# Mutations at the interface of a minibinder with a Tumebacillus PTS EIIA type-1 domain-containing protein

The starting design was an 82-residue minibinder modelled against a PTS EIIA type-1 domain-containing protein from Tumebacillus.

Starting design: NDFELIDRLELDGITVDLLRGADGLFFRITFGDNFAFRTKDPEEARAVLRELLELNGGDADDYADRIDRIIAKYDELKAKER

Target: MSLIIRQATLQDFAPIHKLLTTAGLSTAGLGDHIQNYLAVENPNEGKIVGTVGLEIYTEHERLYGLMRSLVLENSTLQAKMGMELLRLFFAYAETKELMALYLFTKSTGIDLFIHMGFSTVEADALPACISQSPSFLAYEGQEITAMVHAYKSTTYPHGHVDIVGN

Here is the predicted structure of the unmutated complex.
Amino acid sequence: MSLIIRQATLQDFAPIHKLLTTAGLSTAGLGDHIQNYLAVENPNEGKIVGTVGLEIYTEHERLYGLMRSLVLENSTLQAKMGMELLRLFFAYAETKELMALYLFTKSTGIDLFIHMGFSTVEADALPACISQSPSFLAYEGQEITAMVHAYKSTTYPHGHVDIVGN
Amino acid sequence: NDFELIDRLELDGITVDLLRGADGLFFRITFGDNFAFRTKDPEEARAVLRELLELNGGDADDYADRIDRIIAKYDELKAKER
Repeated sequence: MSLIIRQATLQDFAPIHKLLTTAGLSTAGLGDHIQNYLAVENPNEGKIVGTVGLEIYTEHERLYGLMRSLVLENSTLQAKMGMELLRLFFAYAETKELMALYLFTKSTGIDLFIHMGFSTVEADALPACISQSPSFLAYEGQEITAMVHAYKSTTYPHGHVDIVGN
Repeated sequence: NDFELIDRLELDGITVDLLRGADGLFFRITFGDNFAFRTKDPEEARAVLRELLELNGGDADDYADRIDRIIAKYDELKAKER
């Protein structure tokens, strides 16, 4: 029986919160972004058994995504299952009209996400909405690498020409 | 719960089901052996399906007519559920 992946609702907050805390992960900002999370449901029990988070931030009328940690409840899961969930998550994120999707990973995850089409990005090149996010701040003092997948050309939202100055 | 299968499309290891359940029509997109993506939004279904086909190395445009037909079936049935 396949597990069901669907967009989370507000009623999924408590079980998702529990999954995150049980896994030792930060729940900062969860309430503000829960509706963009994916819930993984065991259809036989109607029980939430996993999640993968998407946080969406707006800066200068542009949307930026931040992937939160993948969590699957205790199981005999193979690495193949994690890859399938990630591919579905990325397809789902593509539907959100983001300029780019960001994530944070330890050095052991970099090659995986390069394979998934991400590139490393320096912390000082992050949009302010991402670098000031609760998720980024939760990783302060840890060795993390920021990564990005750009969906749209990065163009400035300013008026077309600064004739006076240039 | 049991769902009524209305239509099915099989594309290079991806199965798209149009289903009727207790809460109305929805799509189930099966990718791989372990997960199915479920949505009630036909445009989300189209977008997710096209991205999955491209991730598999396919050209989603090769399937556009078949995708359009299953979406059109959804629209037809949705219009009748008034």

The binder's fourth strand paired with the target's N-terminal strand through backbone hydrogen bonds to Leu3 and Ile5. The preceding binder loop and the following helix lay against the target helix spanning Lys80 to Lys96. All structures and effects described here were computed, and none was confirmed by experiment. Each round mutated the best design so far, called the reference.

## 1. A36H+V48T+L52I

Binder Ala36 made backbone hydrogen bonds to target Leu3 and Ile5. In the binder helix, Val48 touched target Ala91, and Leu52 touched target Leu88 and Ala91. The variant's predicted interaction lost strength against the reference. No reliable binding arrangement emerged, and no single mutation could be blamed.

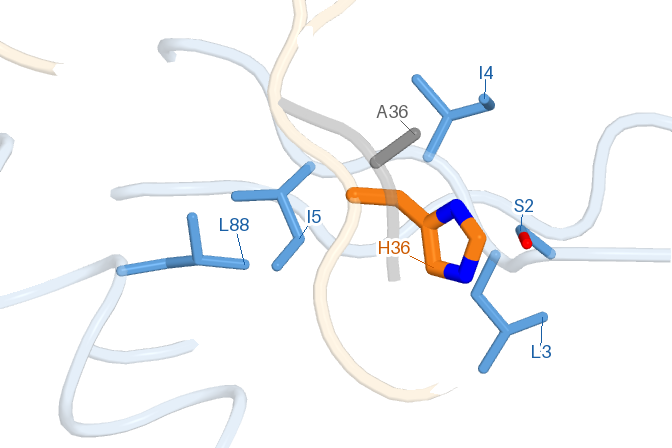
A36H, overlaid on the earlier pose near target Leu3, Ile4 and Ile5, with the old side chain gray, the new one orange and target residues blue. Throughout, dashed lines are the polar contacts of just the one model drawn; the text goes by what most predictions agree on, which may be fewer bonds.

## 2. D33Q+F37D+R38H

Binder loop residue Asp33 formed a salt bridge with target Lys80. On the strand, Phe37 contacted target Ile5 and Tyr92, and Arg38 lay against target Ile4. The predicted result was poorer binding. The model could not place the variant confidently. A carboxylate facing hydrophobic Ile5 may have been costly, but F37D was not tested alone.

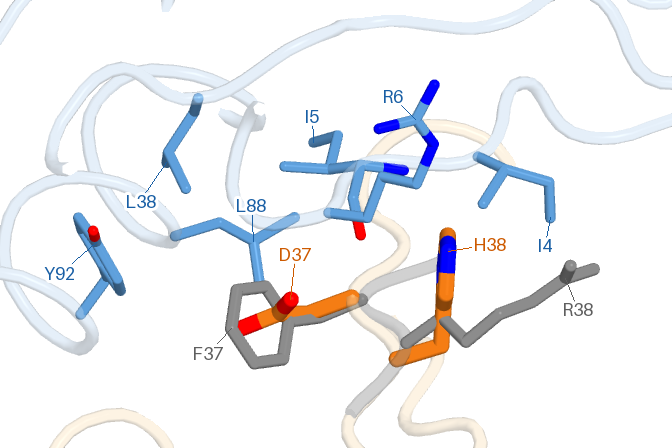
R38H and F37D, overlaid on the earlier pose near target Ile4, Ile5 and Tyr92.

## 3. E51N

Glu51, in the binder helix, rested against target Ala91 and the like-charged Glu94. With E51N applied, predicted binding was greatly enhanced, and the variant became the reference. Asn51 kept both contacts and hydrogen-bonded to the backbone of Ala91, while binder Glu44 lost its salt bridge to target Lys96. The short, neutral amide probably helped by replacing charge repulsion with a hydrogen bond.

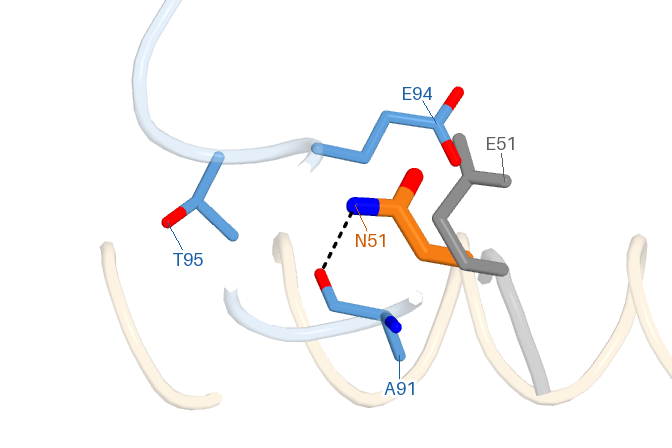
E51N beside target Ala91, Glu94 and Thr95.

## 4. V48A

Binder helix residue Val48 now only grazed target Ala91, Tyr92 and Thr95. The modelled interaction of the V48A variant lost much of its strength. No dependable pose was found. Such light contacts did not explain the loss, although valine may have supported the binder's own packing.

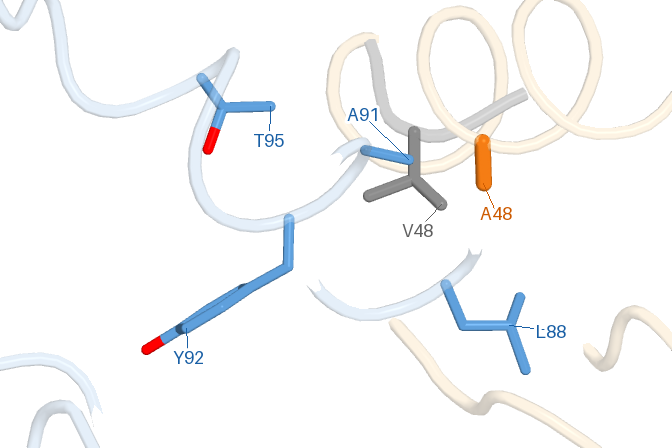
V48A near target Leu88, Ala91, Tyr92 and Thr95.

## 5. N34E+F35W+A36Y

Binder Asn34 hydrogen-bonded to target Leu3 and Glu84, and Ala36 continued the strand pairing. Between them, Phe35 sat among target Leu3, Ile5, Val40, Leu72, Met81, Glu84 and Leu85. The computed outcome was far poorer binding, with no trustworthy pose. Crowding by the larger rings and repulsion from Glu84 were both plausible causes.

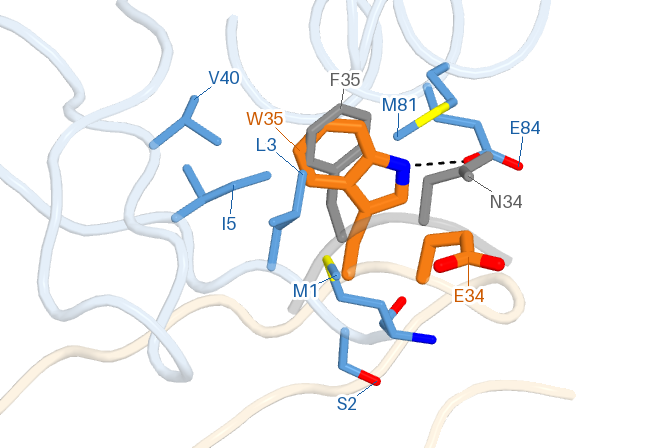
F35W and N34E among target Leu3, Ile5, Val40, Met81 and Glu84.

## 6. N34Y

Besides its backbone bonds, binder loop residue Asn34 touched target Met81 and made a side-chain hydrogen bond to Glu84. With N34Y applied, binding was predicted to be maintained, and the reference stood. Tyr34 lost that bond but kept the backbone bonds and reached target Lys80, suggesting that the main chain mattered most here.

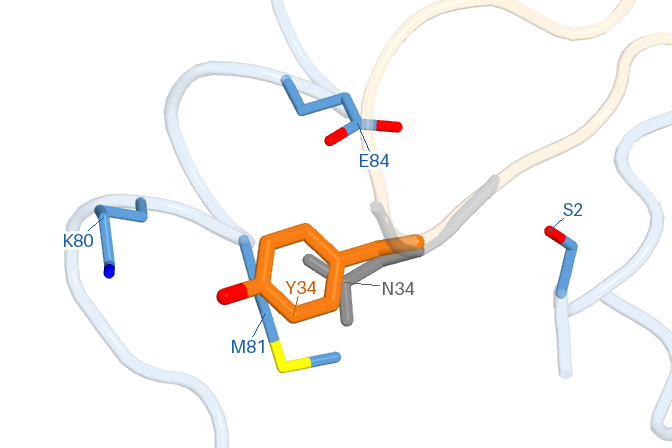
N34Y beside target Lys80, Met81 and Glu84.

## 7. N51W

Binder Asn51 contacted target Ala91 and Glu94 and hydrogen-bonded to the Ala91 backbone. The N51W variant's predicted interaction was far weaker than that of the reference. Its placement was uncertain. The indole was probably too bulky where the two helices met, and unable to reproduce the amide's bond.

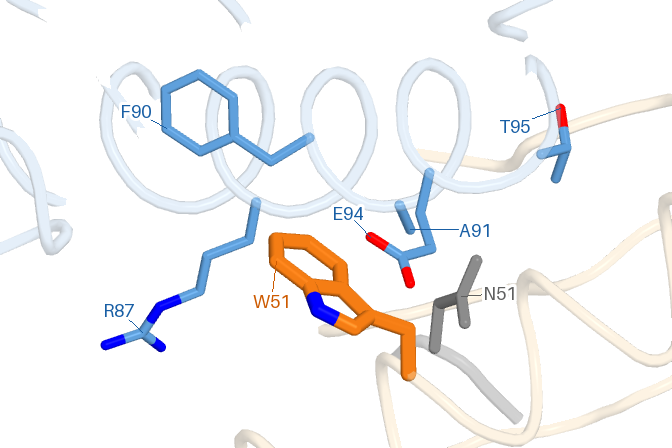
N51W near target Phe90, Ala91 and Glu94.

## 8. F31Y

Phe31, in the binder loop, lay against target Glu84, Arg87 and Leu88. The prediction for F31Y was improved binding, and the mutation was carried forward. Tyr31 touched the same residues, so the contacts did not account for the gain. A hydroxyl may have suited this partly charged surface while the ring still covered Leu88.

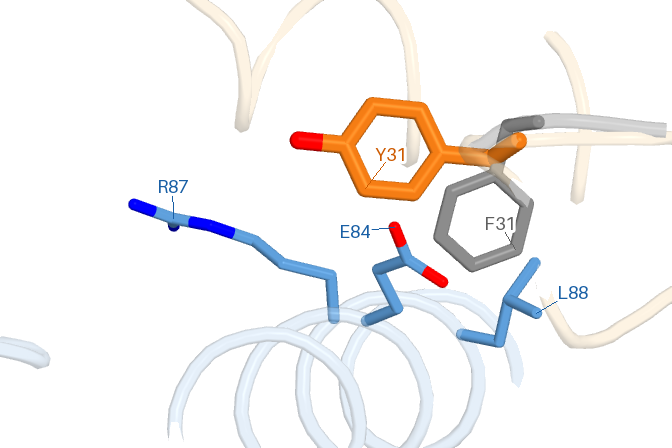
F31Y against target Glu84, Arg87 and Leu88.

## 9. G32D+R38E+L55M

Binder loop residue Gly32 scarcely reached target Glu84. Strand residue Arg38 touched target Ile4 and paired with Ile5, and helix residue Leu55 contacted target Phe90 and Ala91. With these mutations applied, modelled binding was enhanced, and all three entered the reference.

Asp32 formed salt bridges with target Lys80 and Arg87, despite lying near Glu84. Glu38 preserved the strand contacts, and Met55 rested on target Arg87 and Ala91. Binder Tyr31 also gained a hydrogen bond to the Glu84 backbone. The salt bridges offered a likely explanation, but no mutation's contribution was isolated.

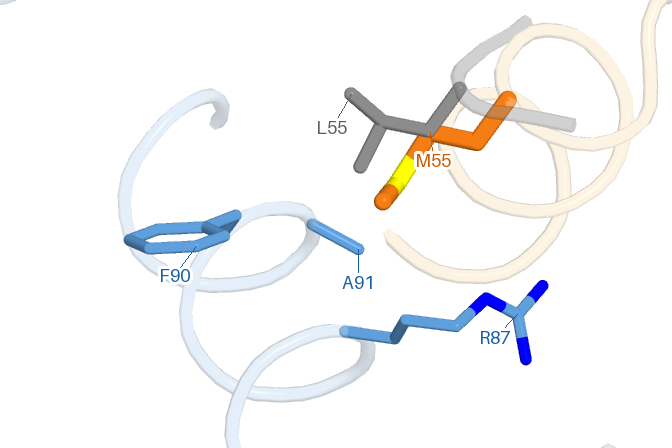
L55M near target Arg87, Phe90 and Ala91.

## 10. E43K

Glu43, in the binder helix, had no persistent contact with the target. The E43K variant was predicted to keep the strength of the reference and was not adopted. Lys43 also stayed clear of the target, which probably made the charge reversal harmless. Binder Glu44 regained its salt bridge to target Lys96, and binder Asp32 lost its bridge to target Arg87.

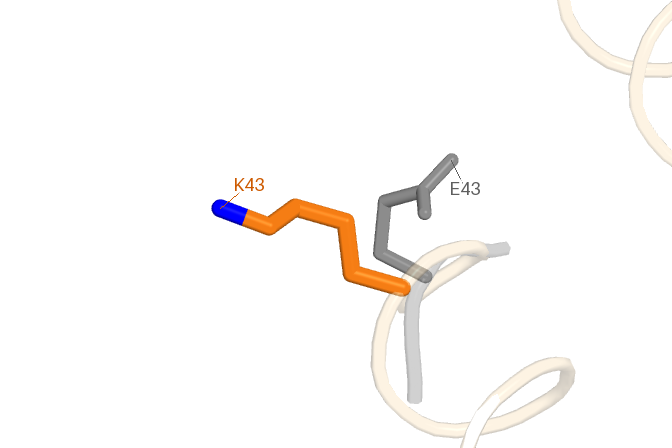
E43K, with no target residue close enough to be drawn.

## 11. E44I

Binder helix residue Glu44 only brushed target Gln7, Tyr92 and Lys96. The computed result for E44I was poorer binding. Ile44 packed against target Tyr92 and Thr95, but binder Tyr31 lost contact with target Ile5 and Glu84, and Asp32 lost its bridge to target Lys80. New packing at one end may have unsettled the loop at the other.

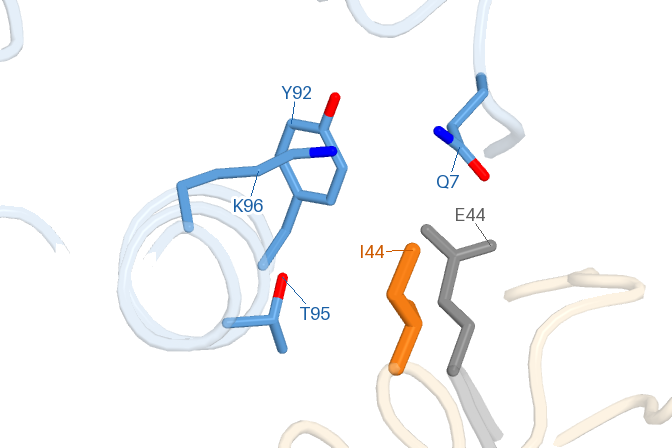
E44I near target Tyr92, Thr95 and Lys96.

## 12. D32E+D33Q+E38F

Binder Asp32 and Asp33 both formed salt bridges with target Lys80, and Asp32 also reached Arg87. Binder Glu38 lay against target Ile4. With these mutations applied, predicted binding was sharply reduced. Glu32 made neither bridge yet remained near target Glu84, and Gln33 made a backbone hydrogen bond to target Ser2. Phe38 kept the strand contacts, so the loop mutations were the likelier cause.

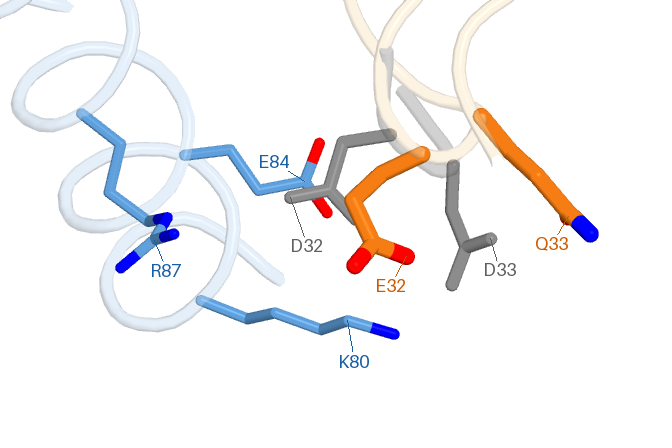
D32E and D33Q near target Lys80, Glu84 and Arg87.

## 13. N34S

Binder Asn34 still contacted target Met81 and hydrogen-bonded to Leu3 and Glu84. The modelled interaction of the N34S variant matched the reference, which was retained. Ser34 kept the Leu3 backbone bond and the Met81 contact but let go of Glu84. The neighbouring aspartates each lost a salt bridge, suggesting that no one of these polar contacts was indispensable.

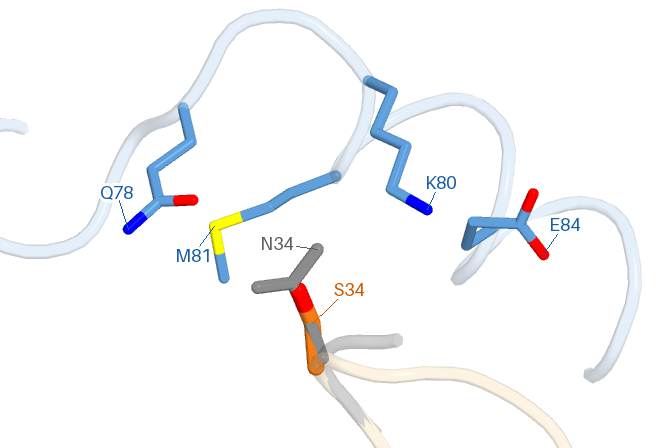
N34S beside target Lys80, Met81 and Glu84.

## 14. D33G

Binder loop residue Asp33 paired with target Lys80 and sat close to Glu84. The prediction for D33G was much poorer binding. Gly33 made a backbone hydrogen bond to target Ser2, as Gln33 had, while binder Tyr31 lost packing and Asp32 lost its bridge to target Arg87. Since round 13 tolerated losing the same bridges, aspartate may also have held the loop's shape.

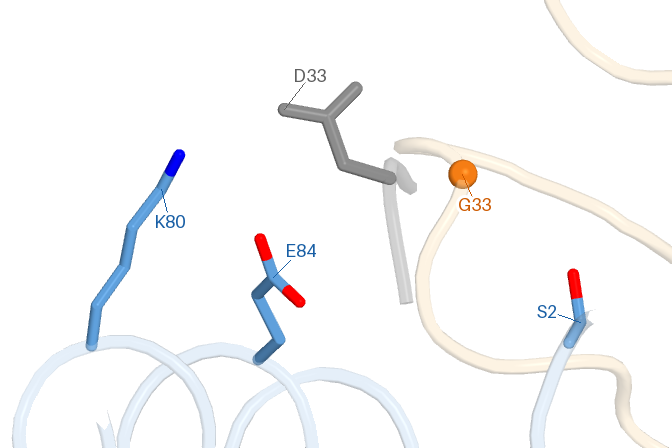
D33G near target Ser2, Lys80 and Glu84.

## 15. N51E

This mutation restored the starting glutamate where binder Asn51 hydrogen-bonded to the backbone of target Ala91. With N51E applied, computed binding was greatly reduced. The hydrogen bond vanished, a negative charge again faced target Glu94, and binder Asp32 lost both salt bridges. This mirrored round 3 and supported the same explanation.

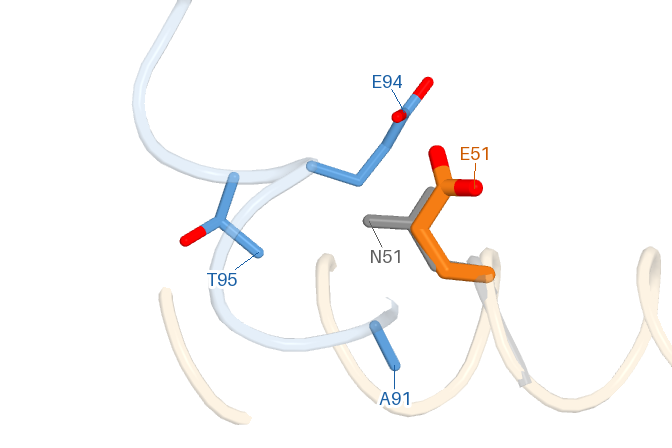
N51E beside target Ala91, Glu94 and Thr95.

## 16. Y31M+F37R+L52V

Binder Tyr31, Phe37 and Leu52 converged on target Leu88 from the loop, strand and helix. Tyr31 and Phe37 also touched target Ile5, and Tyr31 bonded to the Glu84 backbone. The variant's predicted interaction lost much of its strength, and no convincing pose remained. Removing two rings, adding a charge and shortening the leucine probably disrupted this hydrophobic cluster.

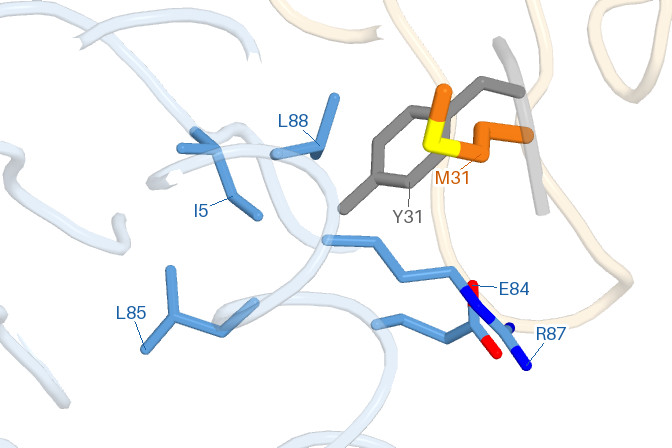
Y31M near target Ile5, Glu84 and Leu88.

## What the predictions favored

The best design, from round 9, carried F31Y+G32D+R38E+E51N+L55M. It had a confidently modelled interface and was predicted to bind far better than the starting design.

Final design: NDFELIDRLELDGITVDLLRGADGLFFRITYDDNFAFETKDPEEARAVLRNLLEMNGGDADDYADRIDRIIAKYDELKAKER

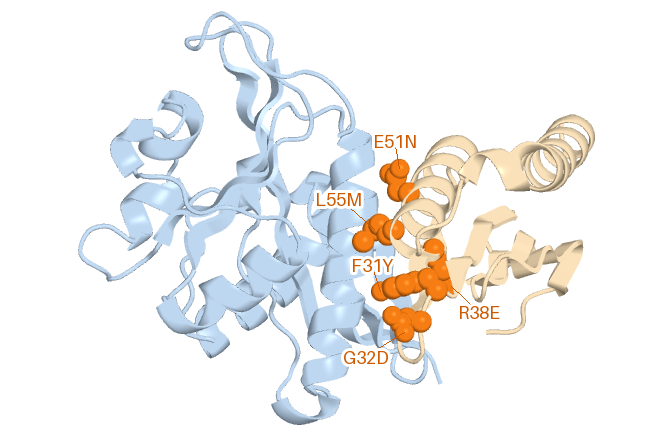
The final complex, with the target pale blue, the binder pale orange and side chains differing from the start shown as orange spheres.

The predictions favored a binder strand paired with target Leu3 and Ile5, with binder Phe35 in the adjacent hydrophobic pocket and Tyr31, Phe37 and Leu52 around target Leu88. Ala36 and these hydrophobic residues were retained, although Phe35, Ala36, Phe37 and Leu52 were only ever changed in combinations. The clearest preference was for a small, neutral hydrogen-bond donor, asparagine, at binder position 51, facing target Ala91 and Glu94. Aspartates at binder positions 32 and 33 suited target Lys80 and Arg87. Position 34 accepted tyrosine or serine, and position 43 tolerated charge reversal.

The models argued against glutamate or tryptophan at binder position 51, glycine at 33, alanine at 48 and isoleucine at 44. Combinations that crowded the paired strand or put a charge at position 37 also fared poorly.